Student: What is the target?

Tutor: It is bacterial anthranilate/aminodeoxychorismate synthase component II, a subunit that releases ammonia from glutamine. The site combines a helix near its N-terminus, neighboring loops and strands, and part of its C-terminal tail.

Student: We start with an 85-residue minibinder.

Target sequence: MPTLLVIDNYDSFTYNLVQMFMCYDLEIRVHRSDQISLDQVAGLSPDYILISPGPRDPKHAGISKDLIRACYRNVPILGICLGMQCINEVFGGRTIRSTVPTHGKTSLVFHRNQSLFTDMPTPFSAARYHSLTVAPAAYALAEDLKITGRTEDGTIMGISHKHHPLHGLQFHPESFLTEKGFTMIDSFLQLGPLKTVRKGETRRRCTPTDPAVRGEDRDIKQAGAC

Starting binder: MEKELSEEEITTIMKVFQNYFNRTQLKGKPPSLKDLLKEVRKHFKEFGYPPVPEYYINEERLKKILEKHADKFPYKEEFKKILKQ

Structure prediction before any mutation:
Amino acid sequence: MPTLLVIDNYDSFTYNLVQMFMCYDLEIRVHRSDQISLDQVAGLSPDYILISPGPRDPKHAGISKDLIRACYRNVPILGICLGMQCINEVFGGRTIRSTVPTHGKTSLVFHRNQSLFTDMPTPFSAARYHSLTVAPAAYALAEDLKITGRTEDGTIMGISHKHHPLHGLQFHPESFLTEKGFTMIDSFLQLGPLKTVRKGETRRRCTPTDPAVRGEDRDIKQAGAC
Amino acid sequence: MEKELSEEEITTIMKVFQNYFNRTQLKGKPPSLKDLLKEVRKHFKEFGYPPVPEYYINEERLKKILEKHADKFPYKEEFKKILKQ
Repeated sequence: MPTLLVIDNYDSFTYNLVQMFMCYDLEIRVHRSDQISLDQVAGLSPDYILISPGPRDPKHAGISKDLIRACYRNVPILGICLGMQCINEVFGGRTIRSTVPTHGKTSLVFHRNQSLFTDMPTPFSAARYHSLTVAPAAYALAEDLKITGRTEDGTIMGISHKHHPLHGLQFHPESFLTEKGFTMIDSFLQLGPLKTVRKGETRRRCTPTDPAVRGEDRDIKQAGAC
Repeated sequence: MEKELSEEEITTIMKVFQNYFNRTQLKGKPPSLKDLLKEVRKHFKEFGYPPVPEYYINEERLKKILEKHADKFPYKEEFKKILKQ
């Protein structure tokens, strides 16, 4: 059973993310970002890494940036909100104040069906809970990173590494308000050992209270779009 | 005088509710309205924009939000336990 390592940056929503991944055939290990070392991560040999949202900035994200630097070439990494900001900083970018701070709202994400958005409609609605965003370095955009999605006003909502399985989302795929959140998680897990596992065959809809499986409304509508 | 919570603030509180119930269920702990209040206040203190005064988030308001939006959550039994507190 493949292992997902979750780096918890003390976020209010980490267990919503955990519940989402529990819908897949994964062994899930959750560690606080300041309570695990790189040596311990190496000993775990995770097949996937998730870097959670968090309340502060990448300077206060514990092991998150060091883990990205050490593992991004070999292990699929998904960074959510603060986790995306950590990815950006590893490649020389800055975390900046959002021009439109957004908490508990949705925005439309426009994209070109790249990376985690391959099977997503464009635009799609996504839940946002952030006052900080990313400003990538120009040299990083030339060599290492690409912007995969934006809001209409230009806020960066997704980044990916051009050559390695490293992805960041500024929005919350685990939220009720994010359209087709599981579709993006499927795309991420395809980068590792679960490439051929269909979500519908071994996991039906998931809800937070249904340990084997079922959200009654969200996933049926998303699955029906296929 | 008394500020009404915006749709955005209510949506955020509901997501914090979801996370709290997921955590307590996974850890085998009974849900507590007092602890739920602490989680919501912590979230708004750390992430709020604009800041929401701590006294504006209280047990009475959380109960009202839970009651109004209970049909949007698969936590009906957990809601009943919280509402009895």

Tutor: Every structure and binding effect here is a computed estimate that experiments would have to confirm. Each variant is compared with the parent, the best design so far.

Student: What do p.Glu8Gln, p.Gln25His and p.Phe73Asn do to the binder?

Tutor: Predicted affinity is lower. In the parent, Glu8 on the first helix forms a salt bridge with target Lys105, Gln25 touches target Thr209, and loop residue Phe73 rests on target Phe176. The variant gives up a charge and an aromatic ring, but without a reliable pose its contacts cannot explain the result.

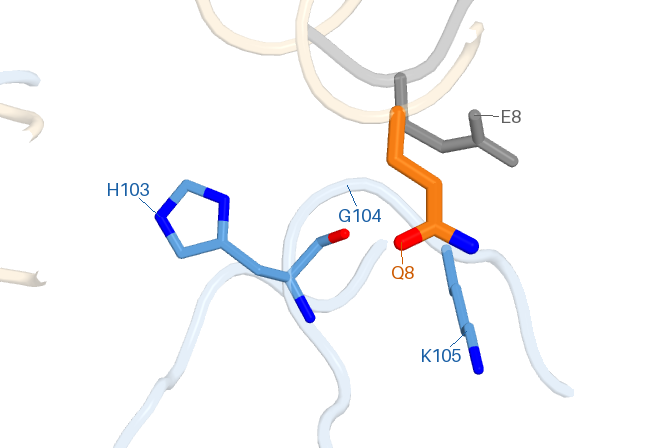
The p.Glu8Gln substitution near target His103, Gly104 and Lys105, with the old side chain gray, the new one orange and target residues blue. Here and below, any dashes link polar atoms that lie close in one sampled model; the text goes by what most predictions agree on, which may be fewer bonds.

Student: How about p.Phe47Trp, p.Pro74Ala and p.Glu78Ala?

Tutor: The calculation disfavors them. Binder Phe47 sits in a loop against target Gly54 and Pro55, while Pro74 and Glu78 only graze the target's tail. Tryptophan might be too bulky, though the new pose is uncertain and either alanine could contribute.

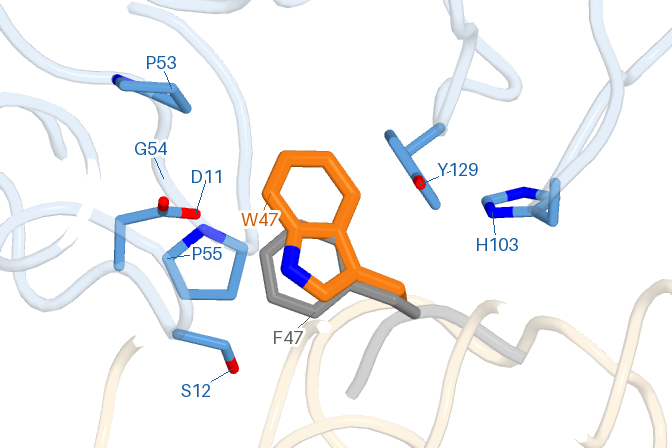
The p.Phe47Trp substitution overlaid on the parent's pose, near target Gly54 and Pro55.

Student: And p.Phe47Leu with p.Tyr75Leu?

Tutor: This variant ranks lower. The parent's rings lie against target prolines, Phe47 on Pro55 and Tyr75 on Pro208. Leucine lacks a flat face for such stacking, which may matter, but no dependable pose emerges.

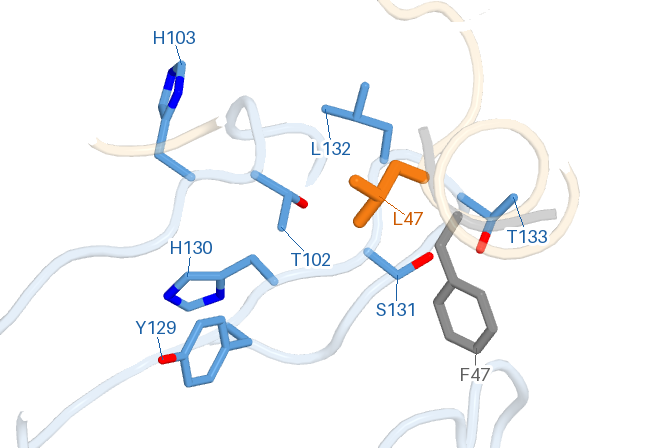
The p.Phe47Leu substitution with target His103, Tyr129 and His130.

Student: What happens with p.Arg23Val and p.His43Met?

Tutor: They are predicted to impair binding severely. Binder Arg23 lies along target Tyr15, and His43, on the second helix, hydrogen-bonds to target Ser12 and touches Phe13. Valine has less reach and methionine is a poor hydrogen-bond partner. Either could matter; the variant's placement is unresolved.

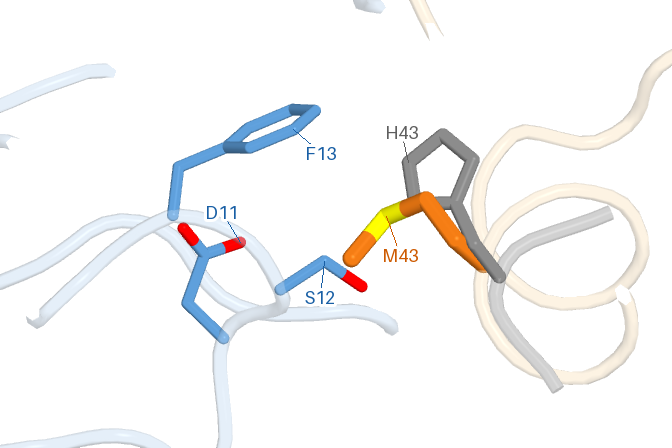
The p.His43Met substitution overlaid on the parent's pose, beside target Asp11, Ser12 and Phe13.

Student: What about p.Arg23Phe, p.Tyr49Pro and p.Tyr75Val?

Tutor: Predicted affinity is lower. These replace side chains touching target Tyr15, Pro101 and His103, and Pro208, respectively. Proline also constrains the binder's loop, but with no trustworthy pose I cannot single out a cause.

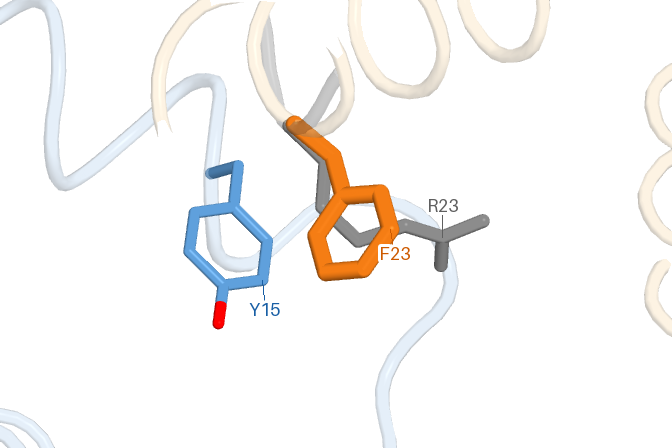
The p.Arg23Phe substitution overlaid on the parent's pose, beside target Tyr15.

Student: How do p.Glu8Trp and p.Val16Tyr fare?

Tutor: They are strongly disfavored by the calculation. Binder Glu8 lies against target Gly104 and Lys105, and Val16 against target Phe13. Large rings could crowd this face of the first helix, although the model cannot place the variant reliably.

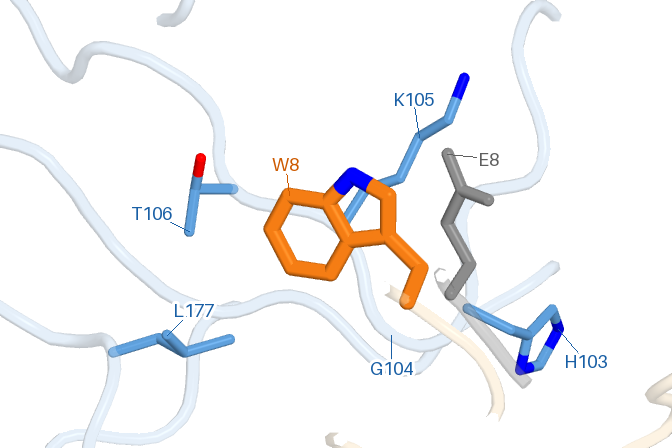
The p.Glu8Trp substitution overlaid on the parent's pose, near target Gly104, Lys105 and Leu177.

Student: And p.Asn19Ser with p.Phe47His?

Tutor: The pair is predicted to diminish binding sharply. Binder Asn19 hydrogen-bonds to the target backbone from Ser12 to Asn16, and serine is shorter. Histidine brings polarity to the contact with target Gly54 and Pro55. The pose is uncertain, and the two effects cannot be separated.

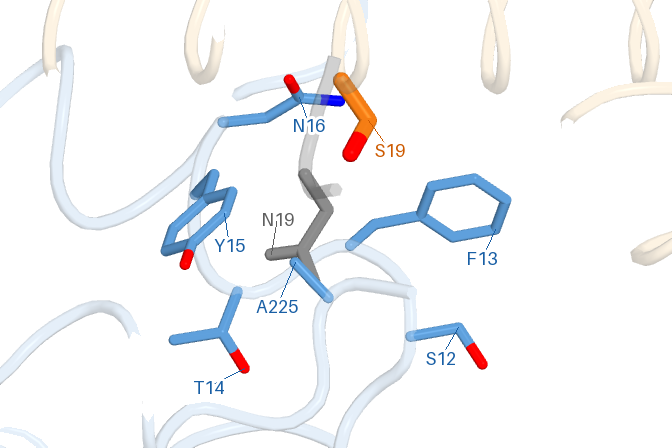
The p.Asn19Ser substitution beside target Ser12 through Asn16.

Student: What does p.Glu8Gly do alone?

Tutor: It is predicted to boost binding greatly, and this variant becomes the parent. The salt bridge to target Lys105 disappears, and Gly8 only brushes target His103 and Gly104. Removing the side chain perhaps lets the helix settle more comfortably. That would fit the results with glutamine and tryptophan, though both came with other substitutions.

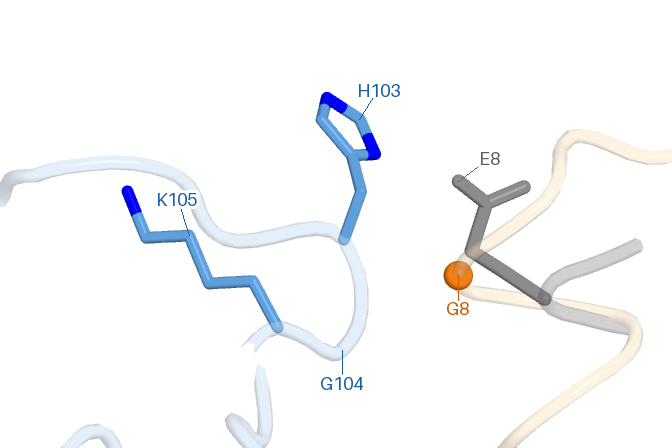
The p.Glu8Gly substitution near target His103, Gly104 and Lys105.

Student: What about p.Lys15Met and p.Leu26Ile?

Tutor: Predicted affinity is higher, so both carry forward. Binder Met15 keeps the lysine's contacts with target Phe13, Tyr129 and Ser175, but loses its salt bridge to Glu174 and, in this model, a backbone hydrogen bond to Asn16. An uncharged chain may suit those aromatic surroundings. Binder Ile26 touches target Tyr15, Met22 and Val213 just as leucine does, yet could share the credit.

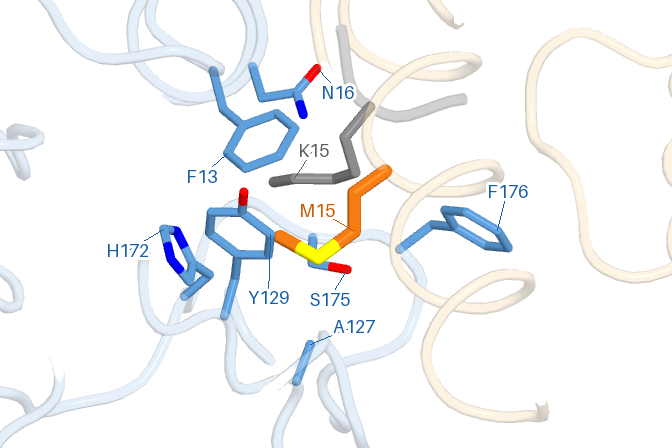
The p.Lys15Met substitution among target Phe13, Tyr129, Ser175 and Phe176.

Student: How does p.Asn19Ser combine with p.Lys27Tyr?

Tutor: The calculation favors the pair, giving a new parent. Binder Ser19 retains hydrogen bonds to the backbone of target Ser12 and Tyr15, a smaller network than asparagine's. Where Lys27 hardly reaches target Tyr15, Tyr27 packs against it, hydrogen-bonds to it and touches target Asp217. Binder Asn22 also gains a bond to that tyrosine's backbone, while Val16 loses contact with target Phe13. Serine's earlier result therefore probably reflects its partner substitution or the different parent.

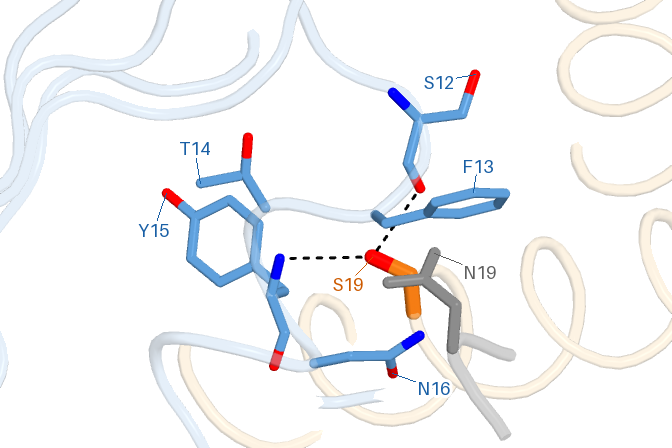
The p.Asn19Ser substitution with target Ser12, Phe13, Tyr15 and Asn16.

Student: What about p.Thr11Asn, p.Gln18Met and p.Lys29Arg?

Tutor: They are predicted to improve binding, and all join the parent. Binder Asn11 keeps threonine's contacts with target Gly104, Phe176 and Leu177, adding a hydrogen bond to the Gly104 backbone. Met18 touches target Asn16 less than glutamine does. In a loop, Arg29 forms a salt bridge with target Asp210, where lysine has no lasting contact.

The pose also shifts: binder Tyr27 reaches target Thr207 and the Thr209 backbone, Ile26 leaves target Tyr15, and Arg23 nears the like-charged target Arg32. The new polar bonds plausibly outweigh the costs, but no substitution is isolated.

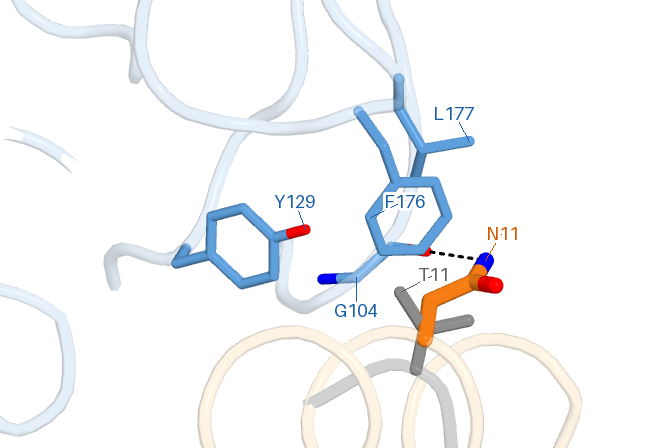
The p.Thr11Asn substitution near target Gly104, Phe176 and Leu177.

Student: And p.Asn22Gly, p.Ile26Ala and p.Tyr27Phe?

Tutor: That variant ranks lower. Binder Gly22 loses asparagine's hydrogen bonds to target Tyr15 and Asn16, making only a backbone bond to Gln19. Ala26 gives up isoleucine's packing against target Met22 and Pro208. Phe27 still touches target Tyr15 but lacks the hydroxyl for bonding to it and to Thr209. The pose moves, and binder Arg29 loses its salt bridge. These losses probably add up.

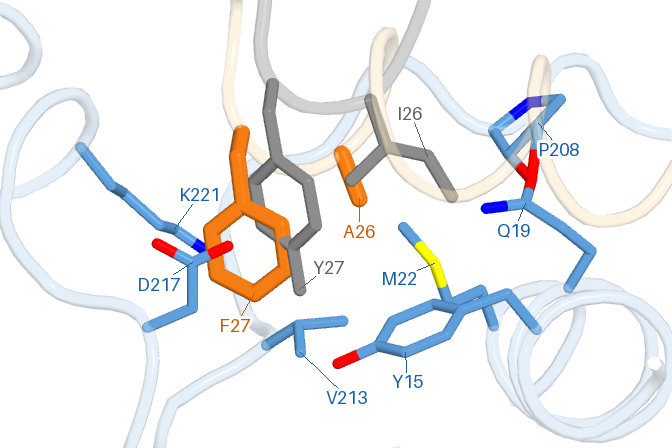
The p.Tyr27Phe and p.Ile26Ala substitutions near target Tyr15, Gln19, Met22 and Pro208.

Student: How do p.Gln25Ser and p.Phe47Tyr compare?

Tutor: Predicted affinity is essentially unchanged, so the parent stays. Binder Ser25 touches target Pro208, whereas glutamine has no lasting contact in this parent. Tyr47 keeps the packing on target Gly54 and Pro55 and adds a hydrogen bond to Asp11. In the shifted pose, binder Ile26 gains contacts while Tyr27 leaves target Thr207 and Thr209, so gains and losses may cancel.

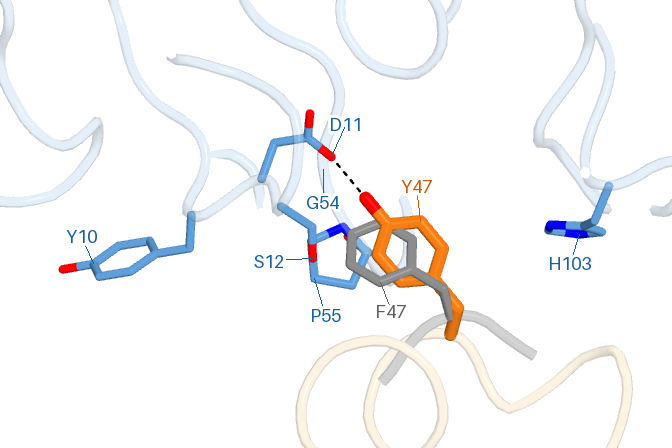
The p.Phe47Tyr substitution near target Asp11, Gly54, Pro55 and His103.

Student: And p.Phe47Tyr by itself?

Tutor: It ranks about level with the parent and is not kept. The hydroxyl again bonds to target Asp11, and binder Glu46 gains contact with target Pro55. The new bond may merely repay the cost of taking those polar groups away from water.

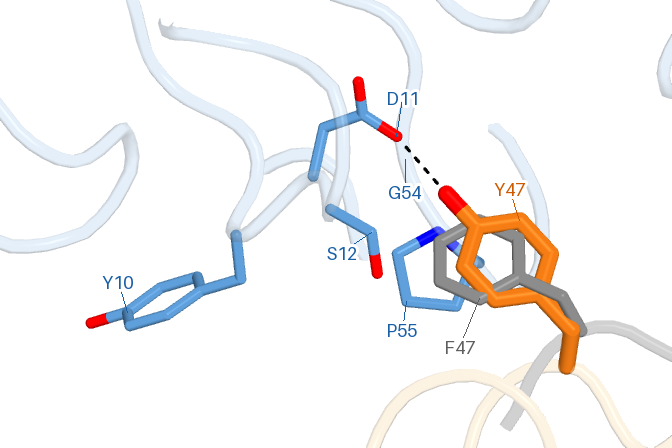
The p.Phe47Tyr substitution beside target Asp11, Ser12, Gly54 and Pro55.

Student: What do p.Glu7Leu and p.Gln25Val do?

Tutor: They are predicted to impair binding. Binder Leu7 loses glutamate's faint contact with target Gly104, while Val25 and Tyr75 now touch target Pro208. The pose shifts and binder Tyr27 leaves target Thr207 and Thr209, but that also happens in the serine variant without a penalty, so the contacts do not fully explain this. Valine's poor fit in helices might contribute.

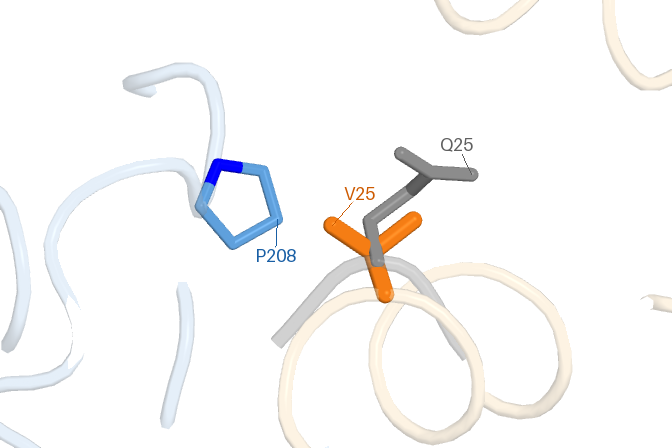
The p.Gln25Val substitution beside target Pro208.

Student: What about p.Phe47Tyr with p.His69Phe?

Tutor: The calculation shows no clear preference, and the parent remains. Binder Tyr47 again bonds to target Asp11, while position 69, on the third helix, makes no sustained target contact with either side chain. As the pose shifts, binder Met18 gains target Phe176, Ile26 trades target Pro208 for Tyr15, and Tyr27 loses its Thr207 contact and Thr209 bond, apparently an even exchange.

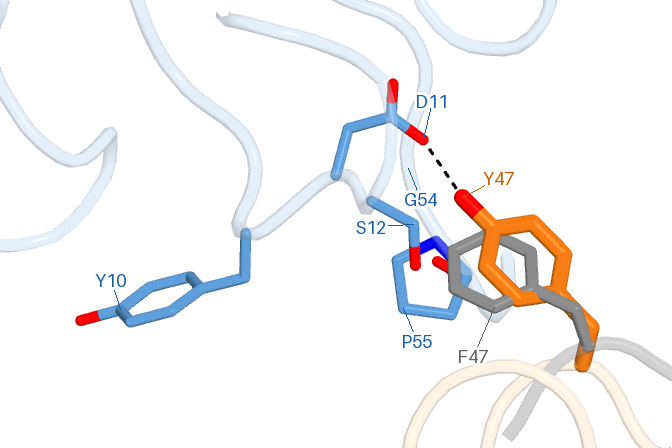
The p.Phe47Tyr substitution with target Tyr10, Asp11, Gly54 and Pro55.

Student: Which design comes out best overall?

Tutor: The one carrying p.Glu8Gly, p.Thr11Asn, p.Lys15Met, p.Gln18Met, p.Asn19Ser, p.Leu26Ile, p.Lys27Tyr and p.Lys29Arg. It ranks far higher than the start, with a confidently predicted interface.

Its sequence: MEKELSEGEINTIMMVFMSYFNRTQIYGRPPSLKDLLKEVRKHFKEFGYPPVPEYYINEERLKKILEKHADKFPYKEEFKKILKQ

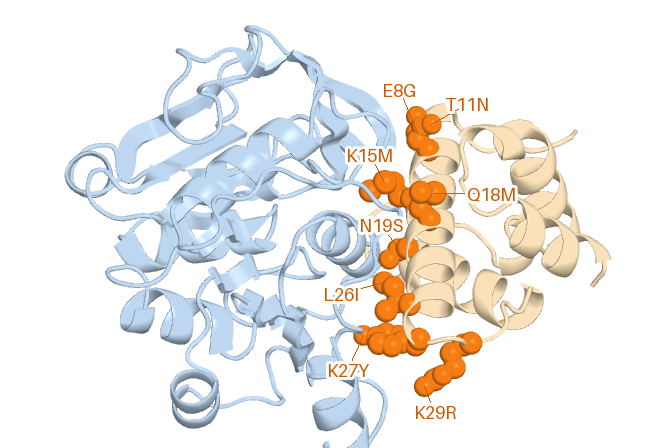
The final complex, with the target pale blue, the binder pale orange and side chains differing from the start as orange spheres.

Student: So what does this target want from a binder?

Tutor: The predictions favor an interface carried mainly by the binder's first helix, with glycine at position 8, the only gain traced to a single substitution. In the favored combinations, Asn11 bonds to target Gly104, and uncharged Met15 lies among target Phe13, Tyr129 and Phe176. Small polar Ser19 and Asn22 bond to the target backbone around Tyr15. Hydrophobic Ile26 covers target Met22 and Pro208, Tyr27 offers target Tyr15 a ring and a hydroxyl, and positively charged Arg29 meets target Asp210.

They also favor keeping binder Arg23 against target Tyr15, His43 bonded to target Ser12, and phenylalanine or tyrosine at position 47 over target Gly54 and Pro55. The things to avoid, all inferred from combined substitutions, are large rings at binder positions 8 and 16, tryptophan, leucine or histidine at 47, and trimming positions 22, 26 and 27 together.